Editing a nanobody against an OmpR/PhoB-type domain-containing protein

The target was an OmpR/PhoB-type domain-containing protein from Enterobacterales.

Target sequence: MENGLFGFIIDDDIQFDIANKRLTRISAVFPERSMIVGAVALNDVMVRFLKCLLTRVSKGEHTVSKETFLKEVWEDHNLVASSQQLWKTIRELKFKLTSIGLNQDFIINVGKVGYSLKIHTVTPLFYRLIS

Starting nanobody, numbered sequentially along the chain: QVQLVESGGGLVQAGGSLRLSCAASGFTGIILKMGWYRQAPGKEREFVAAIGVNSGRTYYADSVKGRFTISRDNAKNTVYLQMNSLKPEDTAVYYCAVLNRGREDLTEFKYYWGQGTQVTVSS

All structures and effects reported here come from computed predictions of the interface, not from measurements.

The first design, G52H with S55V, was a poorer predicted binder than its parent, the starting nanobody. In CDR2, Ser55 had lain against target Asp11 and hydrogen-bonded to target Asp12, which Gly52 only grazed. Valine has no hydroxyl to offer an aspartate, and histidine needs much more room than glycine. Either could have mattered, but the variant could not be placed reliably on the target.

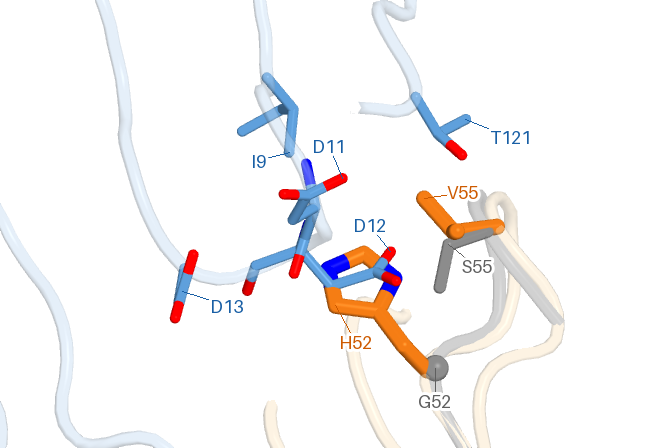
S55V and G52H, laid onto the parent's pose near target Asp11 and Asp12, with old side chains in gray, new ones in orange and target residues in blue. The close-ups each come from a single predicted structure, whose polar contacts are dashed; a bond that most other predictions lack is treated as absent in the text.

Combining I30E, N54W, R103Y and F109N gave a poorer predicted binder, with an uncertain pose. The binder's Ile30 and Arg103 had made little or no contact. Its Asn54, however, had hydrogen-bonded to target Asp12, and its CDR3 Phe109 had rested on target Gln15, Ile26, Met35 and Ile36. A small polar asparagine would cover that largely greasy patch badly, though the four edits cannot be separated.

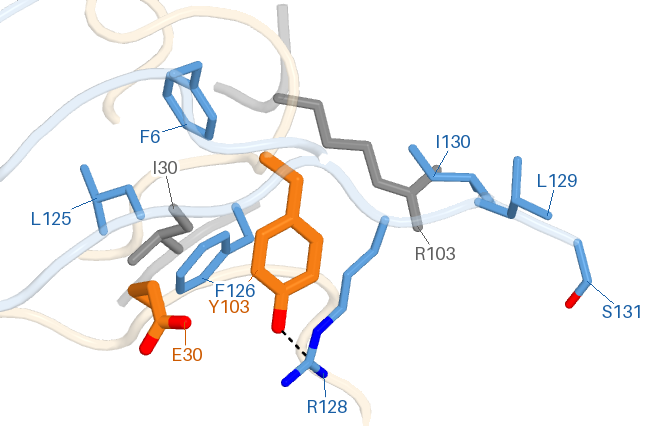
R103Y and I30E, with target Phe6, Leu125, Phe126 and Arg128.

The design carrying I30T, G52F, R103M and E104R was also a poorer predicted binder. None of the replaced residues had done much: Ile30 brushed target Leu125, Gly52 brushed target Asp12, and the two CDR3 residues had no lasting partner. Lost contacts therefore do not explain why no dependable pose emerged. Crowding by the phenylalanine is one possibility.

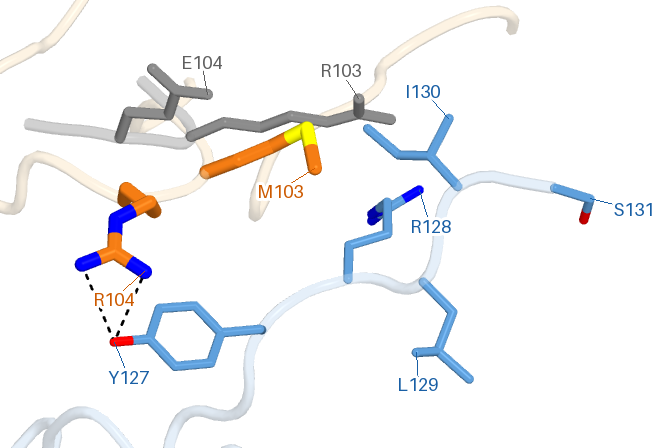
R103M and E104R beside the target stretch from Tyr127 to Ser131.

Y59R with Y111L made a better predicted binder and became the parent. Arg59 in CDR2 settled against target Ala28, which the tyrosine had hardly reached. In CDR3, Leu111 kept contact with target Phe30 but gave up the tyrosine's contacts with target Pro31 and Met35, including a backbone hydrogen bond. Elsewhere, binder Asn54 gained contact with target Asp11 and a hydrogen bond to Thr123, and binder Leu106 reached target Leu125, while binder Phe109 left target Gln15. The gain may reflect a small resettling of the whole interface.

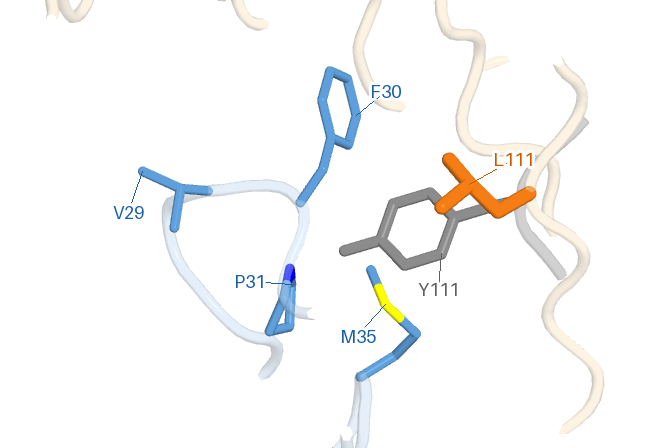
Y111L, with target Val29, Phe30, Pro31 and Met35.

N54K and L106H together yielded a poorer predicted binder. Lys54 kept the main-chain hydrogen bond to target Asp12 and touched Thr123, but lost the asparagine's hydrogen bonds to Thr123 and the Asp11 backbone. His106 in CDR3 still met target Phe6 and the hydrogen bond to Gln15 survived, but it traded side contacts with Gln15, Asp17 and Leu125 for Tyr127. Binder Val53 and Glu104 also lost hydrogen bonds. A new salt bridge from binder Lys33 to target Asp13 apparently did not compensate.

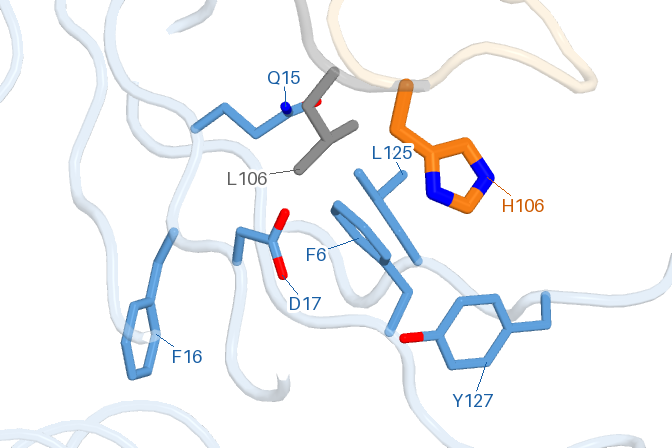
L106H among target Phe6, Gln15, Asp17, Leu125 and Tyr127.

With S55R and F109S, the nanobody was a far poorer predicted binder, and its position on the target was unresolved. Arginine might seem suited to target Asp11 and Asp12, but it replaced a compact serine already hydrogen-bonded there. At 109, serine removed the ring that had covered target Ile26, Met35 and Ile36. Both losses are plausible causes.

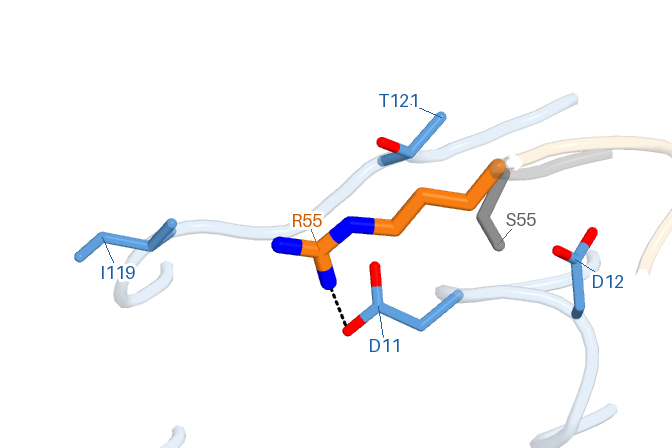
S55R near target Asp11, Asp12, Ile119 and Thr121.

A50G, G52S, R59H and L111F likewise produced a far poorer predicted binder with no trustworthy pose. Binder Ala50 and Leu111 had both touched target Phe30, and binder Arg59 had lain against target Ala28. The design thus altered two neighbours of one aromatic ring at once, shrinking one and enlarging the other, while also adding a side chain at 52.

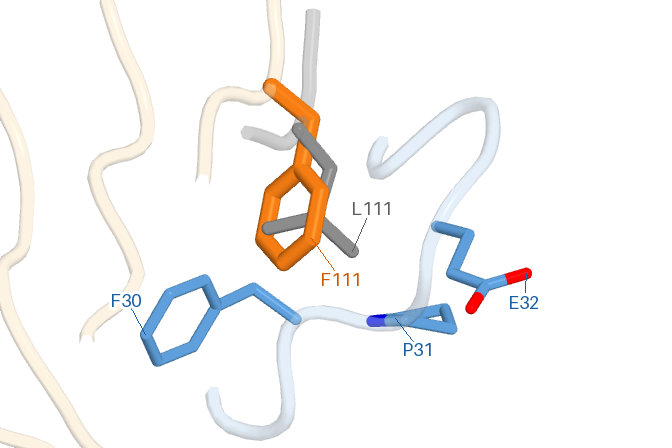
L111F beside target Phe30, Pro31 and Glu32.

R57W with L106N was about as good a predicted binder as the parent, which was kept. Neither new residue held a steady contact. Gone were the salt bridge from Arg57 in CDR2 to target Asp11 and all of Leu106's contacts with target Phe6, Gln15, Asp17 and Leu125. Binder Asn54 meanwhile shifted from target Asp11 and Thr123 to Asp12. The contacts do not explain so little change, but it suggests that neither original side chain was essential.

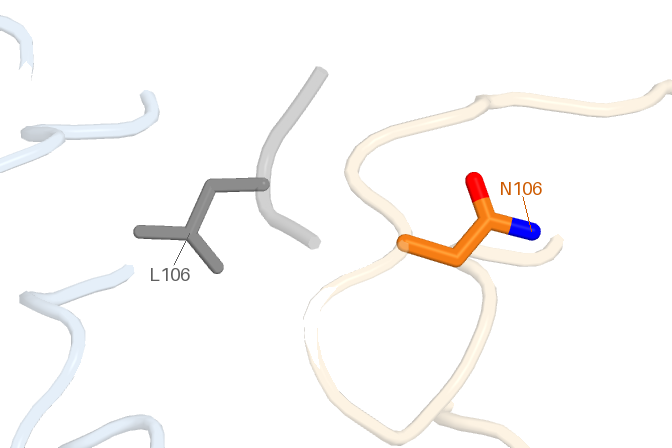
L106N, with the parent laid onto the new pose and no target residue close enough to be drawn.

The edits L32P, N54L, R101H and L106Q left a far poorer predicted binder that could not be docked with confidence. Leucine at 54 could not reproduce the asparagine's side-chain hydrogen bonding beside target Asp11 and Thr123. In the parent, Arg101 and Leu106 had both bonded to target Gln15. Leu32 had only skimmed the target, but proline could have distorted CDR1 next to binder Lys33.

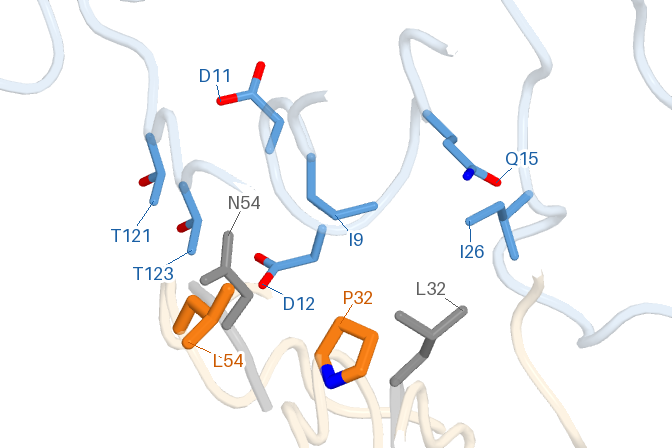
N54L and L32P, with target Ile9, Asp11, Asp12, Ile26 and Thr123.

A far poorer predicted binder also came from G52L, R57L, A97L and R101K, again without a credible pose. Two small residues became leucines: Gly52 near target Asp12, and Ala97, which had sat against target Phe30. Crowding is a reasonable guess. The design also removed the arginines that had bonded to target Asp11 and Gln15.

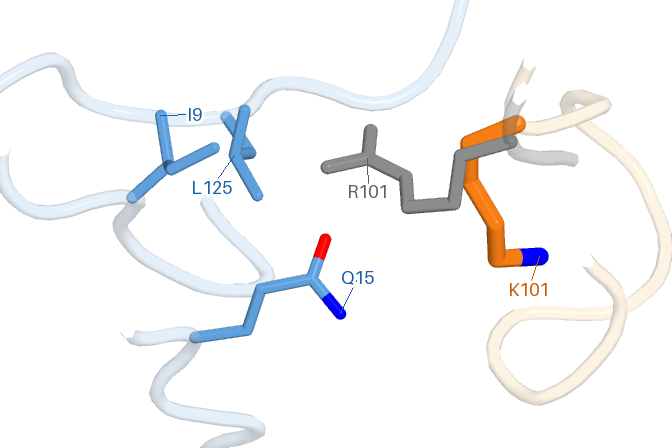
R101K, laid onto the parent's pose, with target Ile9, Gln15 and Leu125.

Four CDR3 edits, R101L, F109Y, K110Y and L111N, gave a better predicted binder, and all were carried forward. Leu101 exchanged the arginine's hydrogen bond to target Gln15 for a hydrophobic contact with Leu125. Tyr109 took over bonding to Gln15, presumably through its hydroxyl, while its ring stayed on target Ile26 and Met35. Asn111 left target Phe30 but restored the hydrogen bond to the Pro31 backbone and the contact with Met35. Tyr110, like the lysine, had no regular partner. Farther away, binder Lys33 formed a salt bridge with target Asp13, and binder Asn54 moved from target Asp11 and Thr123 to Asp12. The edits look complementary, although none was tested alone.

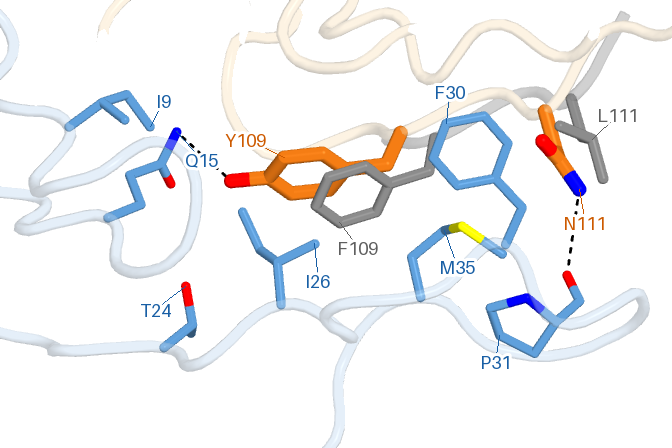
F109Y and L111N, with target Gln15, Ile26, Phe30, Pro31 and Met35.

G52K, L106S, Y109I and N111S turned this parent into a far poorer predicted binder with no settled pose. Isoleucine at 109 lacks both the ring and the hydroxyl that had served target Ile26, Met35 and Gln15. The serines shortened side chains that had reached target Phe6 and Pro31, and lysine put a long chain in place of Gly52.

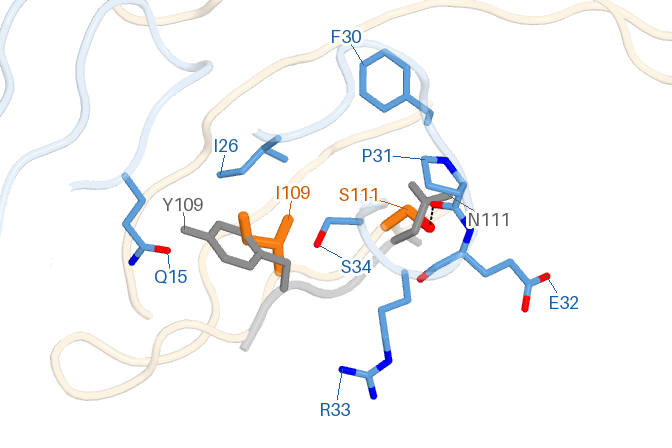
Y109I and N111S, with target Gln15, Ile26, Phe30 and Pro31.

The design with K33H, S55R, R59I and R103D was a poorer predicted binder, despite two new salt bridges. Arg55 paired with target Asp11, and Asp103 turned a like-charge approach to target Arg128 into an attraction. But binder Arg57 lost its own bridge to Asp11, so the first was merely an exchange. His33 in CDR1 lost the lysine's bridge to target Asp13, its hydrogen bond to the Ser27 backbone and its contact with Phe30. Binder Tyr37 switched its hydrogen bond from target Phe30 to Ala28, and Ile59 made no steady contact. Disturbing the grip around Phe30 may have outweighed the gains.

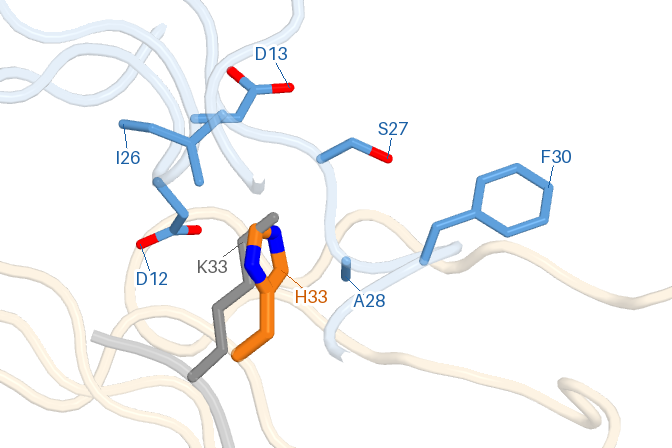
K33H among target Asp12, Asp13, Ser27, Ala28 and Phe30.

G52S, L101I, L106F and Y109I resulted in a far poorer predicted binder, whose placement was unreliable. Isoleucine and phenylalanine kept positions 101 and 106 hydrophobic but changed the shapes that had met target Leu125 and Phe6. The design again gave up Gly52 and the aromatic ring at 109, either of which could have been costly.

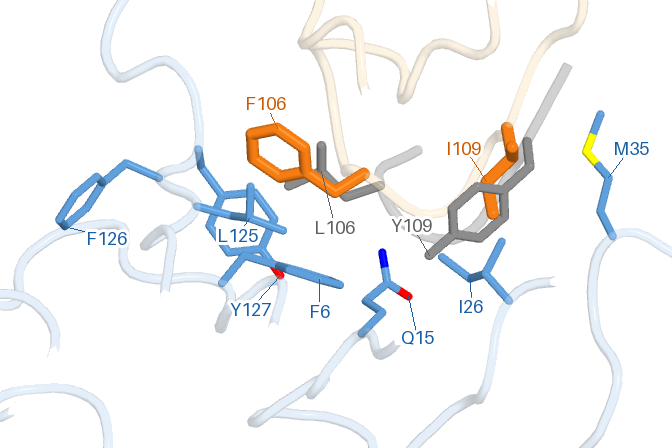
L106F and Y109I, with target Phe6, Gln15, Ile26, Met35 and Leu125.

N54R with R57I was a better predicted binder and replaced the parent. Arg54 kept the main-chain hydrogen bond to target Asp12 and, in place of the asparagine's other contacts there, stretched along Thr121 and Thr123. Ile57 gave up the salt bridge but stayed against target Asp11 and reached His120. Binder Ala50 and Leu101 picked up contacts with target Phe30 and Ile9. Broader surface contact, rather than charge pairing, probably helped. Lysine at 54 had also reached Thr123 in a poorer design, so length and charge alone do not account for the result.

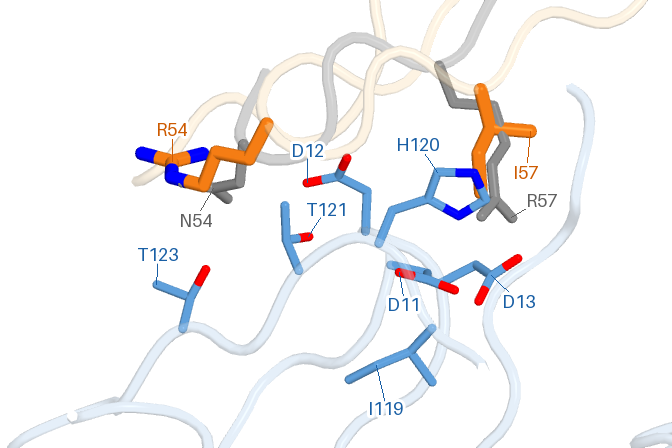
N54R and R57I, with target Asp11, Asp12, His120, Thr121 and Thr123.

That design was the best overall, carrying N54R, R57I, Y59R, R101L, F109Y, K110Y and Y111N relative to the start. It was a far better predicted binder than the starting nanobody, though its modelled interface was only moderately confident.

Final sequence: QVQLVESGGGLVQAGGSLRLSCAASGFTGIILKMGWYRQAPGKEREFVAAIGVRSGITRYADSVKGRFTISRDNAKNTVYLQMNSLKPEDTAVYYCAVLNLGREDLTEYYNYWGQGTQVTVSS

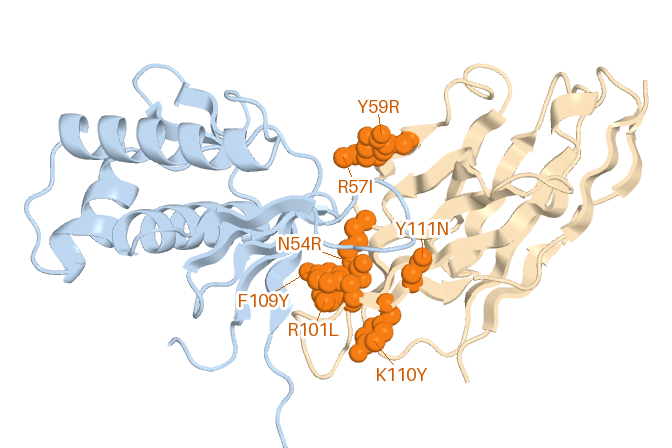
The final complex, with the target in pale blue, the binder in pale orange and side chains that differ from the start as orange spheres.

The predictions favor a binder that surrounds target Phe30, using Tyr37, Leu99, the small Ala50 and Ala97, and Lys33, which also bonds to the target's Ser27 backbone. They favor an aromatic residue at binder position 109 over target Ile26, Met35 and Ile36, with tyrosine adding a bond to Gln15. In the best design, binder Leu101 supplied hydrophobic cover for target Ile9 and Leu125, and binder Asn111 bonded to the target's Pro31 backbone. At target Asp11 and Asp12, the favored arrangement is CDR2 main-chain hydrogen bonds and a compact Ser55, with Arg54 and Ile57 extending toward target His120, Thr121 and Thr123. Binder positions 57 and 106 seem more tolerant. The changes to avoid are replacing Gly52 or Ser55 and removing the ring at 109, since every design that did so was a poorer predicted binder, although always alongside other edits. Extra salt bridges were no guarantee of a predicted gain.